The target is an NADPH-dependent FMN reductase-like domain-containing protein.

Target sequence: MEQLAQAVRDVFTLPELDGVTLVEKPALEATTEDVLSADAYILGTTANFGYISGALKHFFDTTYNDVREPTSGRPFSYFIHGGFDTTGAERAMEAITTGLGWKLVAQPVAFTGEVEESHTDAIAEAAGTVAATVM

Starting minibinder: RKINFIPPQEGYTPRSLAENVSYVESLIRGRGGRDRLSQEILRVAERIRRGEPREEDERRLRRYYSRLPESFEELRAAIYDLIIYLERRRRQ

This is the structural model for those sequences.
């Protein structure tokens, strides 16, 4: 998990993205104000046996009603690392973010097994695409 | 310009686990929670809170998870975090 978060952070050290600030908060610490004030979102979650993390679900449940209208149309992407199967987590992310009206602007990265360079490369590419969209 | 990044959840802490247990309890009580399945879930959740899960509790939670209606998305997610906790504890 640390490798995946680091892949995202590394993108925002690039000089091309100097105008974009990455604000990183865990799901249980991120607030309605964080969501309202951001121009775009990058979300990471685990998946074990078919859903998103409980922490991320809780984040959505506690912010949804306050943010859905003001943030509709904002760009995002996400990634999912599962131990066995990512299908339920993919479905959940799609359903929840469709309800929020957020716009998926880079292909999400969903994979199982060991973290490999191809996974962190794809995550970095998705993060860079989100950043480019708001520049 | 600002991008919010929510990273994947880091490892467990005792406070994180207790919060997950309390969340399960509140979701069950919010739905009435008097049925047999809900009461069985609450009993396992309390054992986990006390640090005294039984050997069979991982299998029990997997069964309870599979019996919950799909519309119970929040409760299913919260139970799944407890299943993950028990699996990791067993492997240690």
């Amino acid at each position: 998990m640390e490798q995946l978060a680091q892949a995202v952070r590394d993108v925002f050290t690039l000089p091309e993205l100097d105008g974009v600030t990455l604000v990183e908060k865990p799901a249980l610490e991120a607030t309605t104000e964080d969501v309202l004030s951001a121009d775009a979102y990058i979300l990471g979650t685990t998946a074990n046996f078919g859903y998103i993390s409980g922490a991320l679900k809780h984040f959505f449940d506690t912010t949804y009603n306050d943010v859905r209208e003001p943030t509709s149309g904002r760009p995002f992407s996400y990634f999912i690392h599962g131990g066995f199967d990512t299908t339920g987590a993919e479905r959940a992310m799609e359903a929840i973010t469709t309800g929020l009206g957020w716009k998926l602007v880079a292909q999400p990265v969903a994979f199982t097994g060991e973290v490999e360079e191809s996974h962190t490369d794809a995550i970095a590419e998705a993060a860079g695409t989100v950043a480019a969209t708001v520049m | 310009r600002k991008i919010n990044f929510i990273p994947p959840q880091e490892g467990y802490t005792p406070r994180s686990l207790a919060e997950n247990v309390s969340y399960v309890e509140s979701l069950i009580r919010g739905r009435g929670g008097r049925d047999r399945l809900s009461q069985e879930i609450l009993r396992v959740a309390e054992r986990i809170r006390r640090g005294e899960p039984r050997e069979e509790d991982e299998r029990r939670l997997r069964r309870y998870y599979s019996r919950l209606p799909e519309s119970f998305e929040e409760l299913r997610a919260a139970i799944y975090d407890l299943i993950i906790y028990l699996e990791r504890r067993r492997r240690q």

All structures and binding outcomes described here are computed predictions, not measurements.

The first candidate carries R1L/F5R, and its predicted grip on the target loosens greatly. In the starting design, both positions lie on the binder's first strand: Arg1 hydrogen-bonds to the backbone of target Val134, and Phe5 nestles among target Val8, Leu22, Ile42 and Phe79. No reliable bound arrangement emerges for the mutant. A charge in that nonpolar pocket is a plausible cause, though the mutations are not separated. The starting design remains the parent.

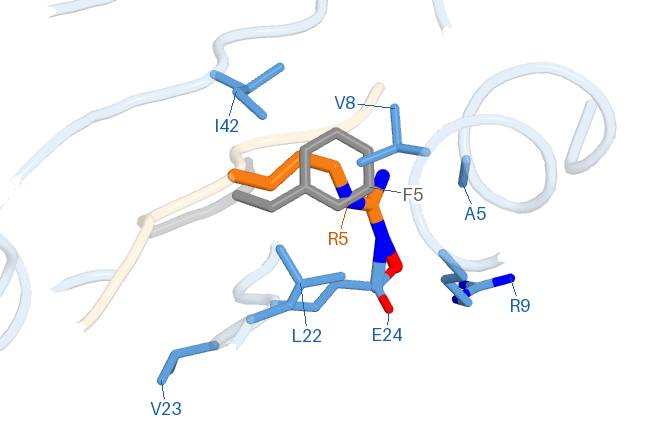
F5R near target Val8, Leu22 and Ile42, with the old side chain gray, the new one orange and target residues blue. Dashes in these pictures mark polar contacts in a single prediction; the text counts only contacts that most of the models share.

E19V is predicted to leave the binder far better able to bind the target. Glu19, on the binder's first helix, only grazes target Leu28, whereas valine rests against both Leu28 and His58. The benefit may come from removing a carboxylate beside a leucine as much as from added packing. This candidate becomes the parent.

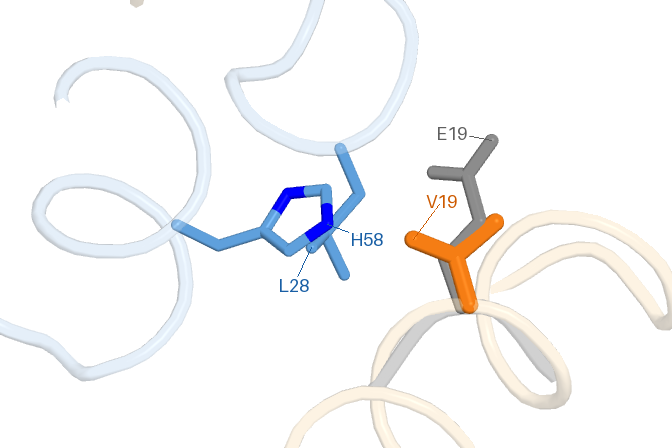
E19V beside target Leu28 and His58, with the old binder laid onto the new pose.

N4L/S16Q sharply lowers the computed affinity. On the binder's strand, Leu4 gives up the asparagine's hydrogen bond to the backbone of target Asp34 and gains contact with Lys25 and Val35. On the first helix, Gln16 touches target Leu28 just as serine does. Binder Tyr23 loses its packing against target Asp61, but these modest shifts do not readily explain so large a drop.

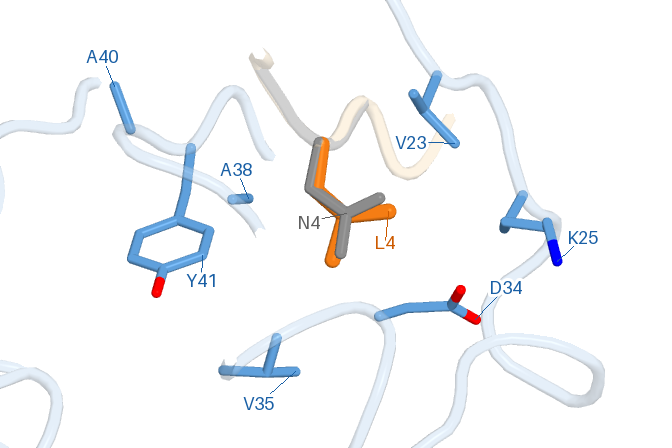
N4L among target Lys25, Asp34, Val35 and Tyr41.

Against the parent, F5V/E10D is predicted to make a far poorer binder. The parent's Glu10 lies in a loop against target Met1, while its Phe5 occupies the nonpolar pocket. The mutant cannot be placed with confidence. Valine is hydrophobic but probably too small to replace the ring, although the shortened loop side chain may also contribute.

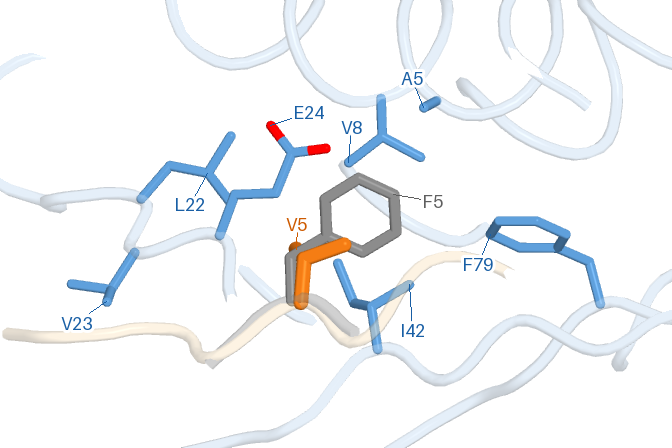
F5V among target Val8, Leu22, Ile42 and Phe79.

By the model's reckoning, K2R/E73D binds much more weakly than the parent. Arg2 keeps the strand's backbone hydrogen bonds to target Asp39 and Ala40 but lacks the lysine's contact with Val23. Asp73, on the binder's fourth helix, still meets target Tyr51. Binder Gln9, Tyr12 and Tyr23 also lose packing, so the cost may be spread across the interface.

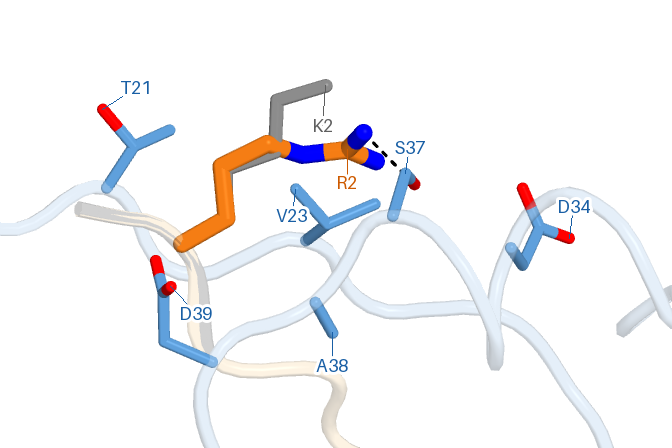
K2R near target Val23, Ala38 and Asp39.

The K2E/E10D candidate looks, in prediction, like a large step backward. Binder Glu2 preserves the strand pairing and adds a hydrogen bond to target Ser37, while Asp10 stays against target Met1. Reversing the charge near target Asp34 and Asp39 may introduce repulsion that outweighs the new bond.

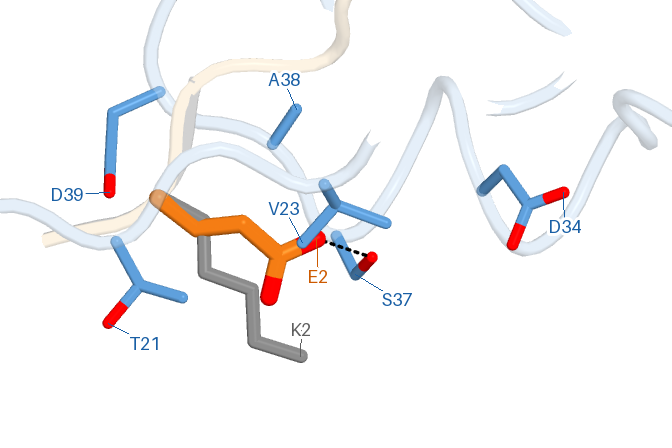
K2E near target Asp34, Ser37 and Asp39.

With Q9P/E74M, the modelled grip loosens markedly. Binder loop residue 9 shifts its contact from target Ala55 to Ser53. On the fourth helix, Met74 forfeits the glutamate's salt bridge to target Lys57 and finds no lasting partner. Either a stiffened loop or the loss of a polar partner for that lysine could be responsible.

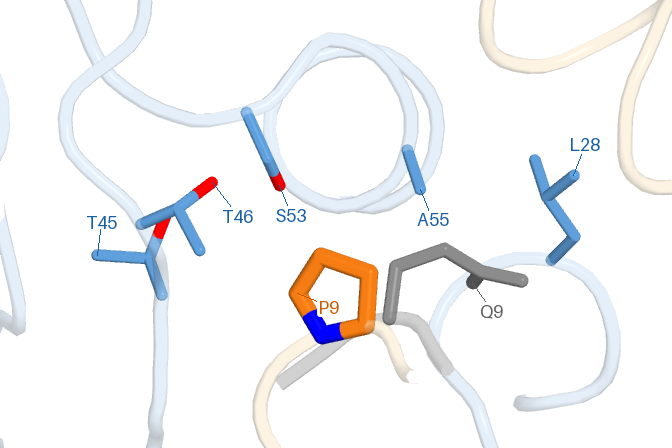
Q9P near target Ser53 and Ala55.

N4V/F5Y is expected to leave the binder much less able to bind. Binder Val4 cannot make the asparagine's side-chain hydrogen bond to target Asp34. Tyr5 retains the phenylalanine's neighbours and adds a hydrogen bond to the backbone of target Ala5. That bond may not repay the cost of burying a hydroxyl in a snug pocket, though neither mutation is tested alone.

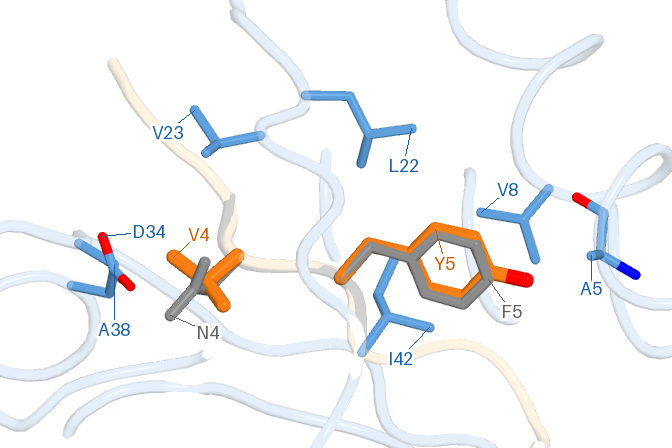
F5Y and N4V with target Ala5, Leu22, Asp34 and Ile42.

K2N/F5K lowers the predicted affinity steeply. It replaces the binder lysine that leans on target Val23 and exchanges the pocket-filling ring for a flexible, charged chain. No dependable complex is obtained, so the new contacts are unknown. As with arginine at position 5, the expense of burying a charge is a likely factor.

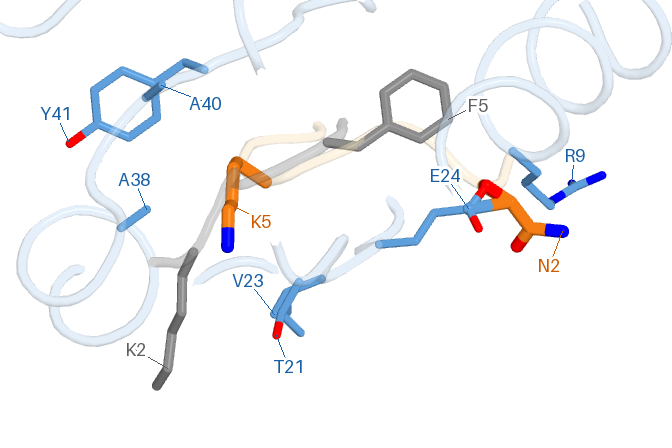
F5K and K2N with target Val23, Glu24, Ala38 and Tyr41.

Relative to the parent, N4L/N20L is predicted to give a better binder. Leu4 again trades a hydrogen bond for packing, lying against target Lys25, Asp34, Val35 and Tyr41. Leu20, on the first helix, only brushes target Leu28, as the asparagine does. Since N4L also occurs in a much poorer candidate, its companion mutation seems to matter, in a way the contacts do not reveal. Both mutations join E19V in the parent.

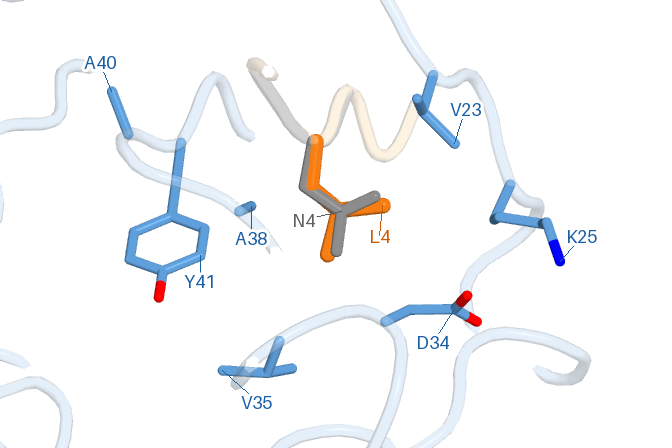
N4L beside target Lys25, Asp34, Val35 and Tyr41.

The model rates K2M/I6F a far weaker binder than this new parent. Along the binder's strand, Met2 adds contacts with target Ser37 and Ala38. Phe6 keeps the isoleucine's partners, target Ala27, Leu43 and Phe59, and also reaches Ala30. Broader contact need not mean better fit: the ring may crowd its site, or the lysine's charge may be missed.

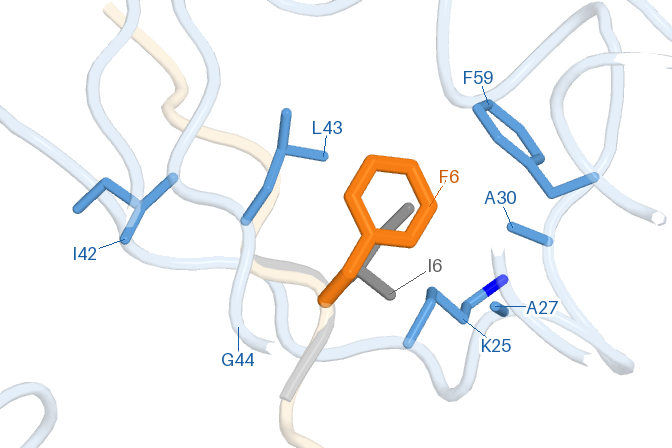
I6F among target Ala27, Ala30, Leu43 and Phe59.

Q9D/E58Y looks like a considerable setback in computed binding. In the binder's loop, Asp9 leaves target Ala55 for Met1, while position 58, on the third helix, has no persistent target contact before or after. Packing is also lost at binder Tyr23 and Ala77, suggesting that the helices sit less well.

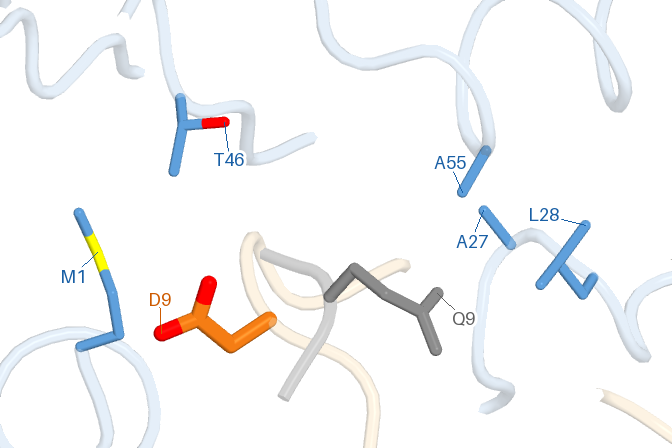
Q9D near target Met1 and Ala55.

The predicted grip of L4F/A78R slackens greatly. Binder Phe4 gains target Val23 and Ala30 but loses Val35. On the fourth helix, Arg78 hydrogen-bonds to the backbone of target Ile52 and presses on Gly54, which alanine scarcely reaches. Binder Asp81 meanwhile loses its packing against target Ser53 and Gly54, so the added bulk may displace a useful neighbour.

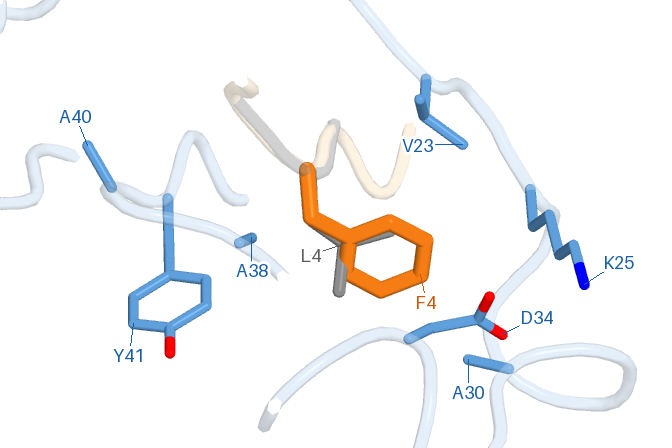
L4F among target Val23, Lys25, Ala30 and Tyr41.

I6W is expected to leave the binder far less able to hold the target. The indole keeps the isoleucine's partners and extends to target Val35, Tyr41, Leu56, Phe60 and Trp102, with strand pairing intact. Yet binder Gln9, Val19 and Tyr23 lose contacts. This single mutation suggests that a large ring here is accommodated only at the expense of the surrounding fit.

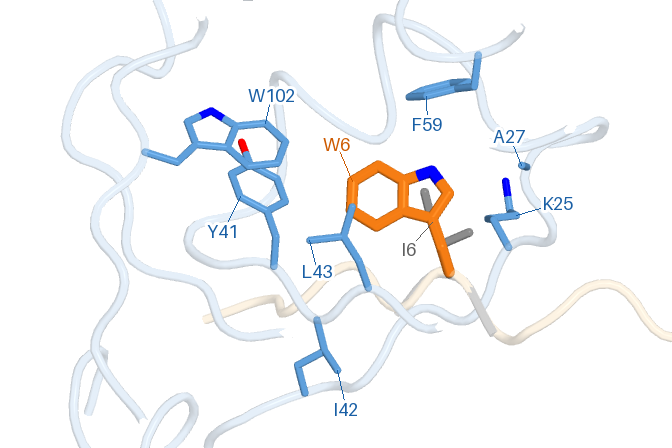
I6W among target Tyr41, Leu43, Phe59 and Trp102.

Q9M lowers the modelled affinity. Methionine touches target Ala55 just as glutamine does, so the contacts offer no clear explanation. A polar amide may simply suit this binder loop better.

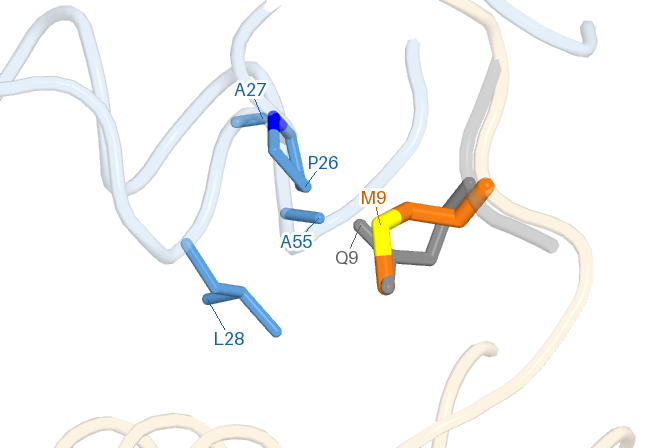
Q9M near target Leu28 and Ala55.

Compared with the parent, I3R/Y23M is predicted to be a much poorer binder. The strand's Ile3 sits in a hydrophobic cluster that includes target Phe12, Leu22, Ile42 and Val134. Arginine forms a salt bridge with target Asp39 but abandons much of that cluster. On the first helix, Met23 loses the tyrosine's hydrogen bond to target Asp61. Both losses plausibly contribute.

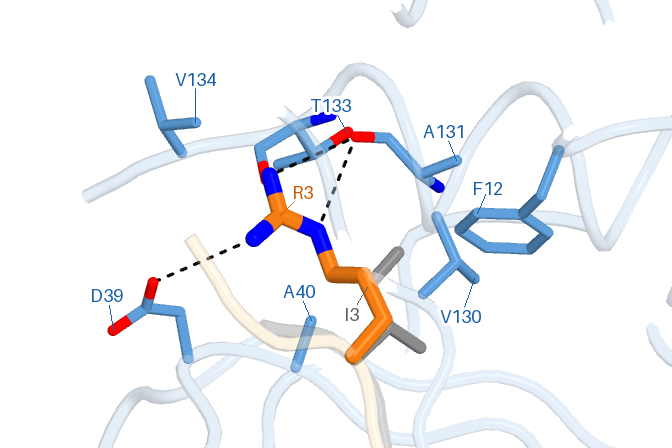
I3R with target Phe12, Asp39, Ala131 and Val134.

By the model's estimate, S16Q/E74S binds more strongly than the parent. Binder Gln16 keeps its contact with target Leu28 and now hydrogen-bonds to Glu29. Ser74 hydrogen-bonds to target Lys57 and Asp61, and removes a negative charge near that aspartate. Neutral polar groups appear to suit these charged patches, though credit cannot be divided, and S16Q also appears in a much poorer candidate. Both mutations pass into the parent.

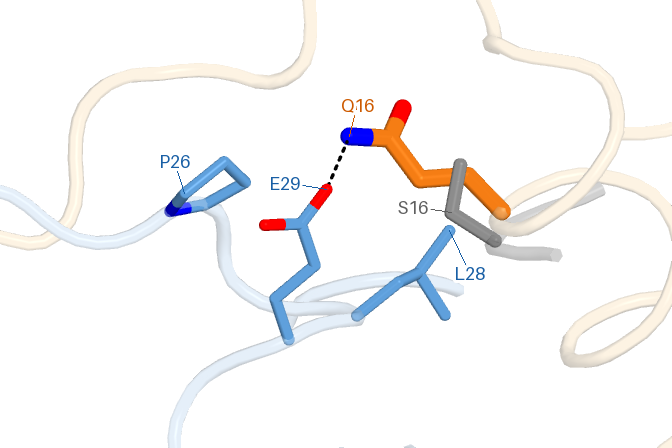
S16Q beside target Pro26, Leu28 and Glu29.

I3V/V19S looks about even with the parent in predicted binding and is not carried forward. Binder Val3 retains target Phe12, Leu22 and Ile42 but no longer reaches Val20, Val130, Ala131 or Val134. Ser19 makes only glancing contact with target Leu28. Unless the mutations offset each other, this suggests that E19V helps chiefly by removing glutamate.

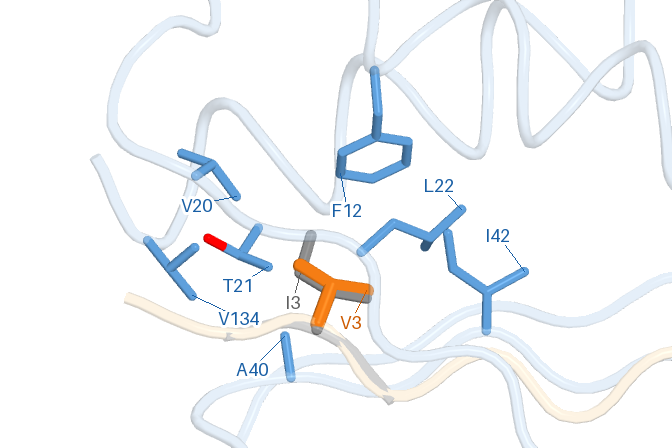
I3V among target Phe12, Leu22, Ile42 and Val134.

The best design overall carries N4L/S16Q/E19V/N20L/E74S. It is predicted to bind far better than the starting design, and its interface is modelled with confidence.

Final sequence: RKILFIPPQEGYTPRQLAVLVSYVESLIRGRGGRDRLSQEILRVAERIRRGEPREEDERRLRRYYSRLPESFESLRAAIYDLIIYLERRRRQ

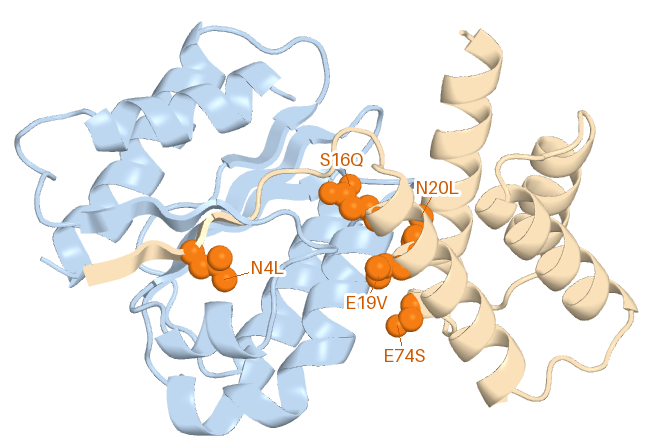
The final complex, with the target pale blue, the binder pale orange and side chains that differ from the start as orange spheres.

The predictions favor a binder whose first strand pairs with the target backbone on both sides, along Thr21 to Lys25 and Asp39 to Gly44, and presents well-sized hydrophobic side chains. That means isoleucine, or perhaps valine, at binder position 3, phenylalanine at 5 and isoleucine at 6. Leucine at 4 is favored when accompanied by Leu20. Lys2 and Gln9 are best retained, although most of their replacements come with other mutations.

On the binder's helices, the predictions favor a small uncharged residue at 19 and neutral hydrogen-bonding groups facing the target's charges: Gln16 toward Glu29, Tyr23 toward Asp61, and Ser74 toward Lys57 and Asp61. They weigh against charge at binder positions 3, 5 and 19, a smaller or hydroxylated residue at 5, and aromatic bulk at 6 and possibly 4, even where such mutations add contacts.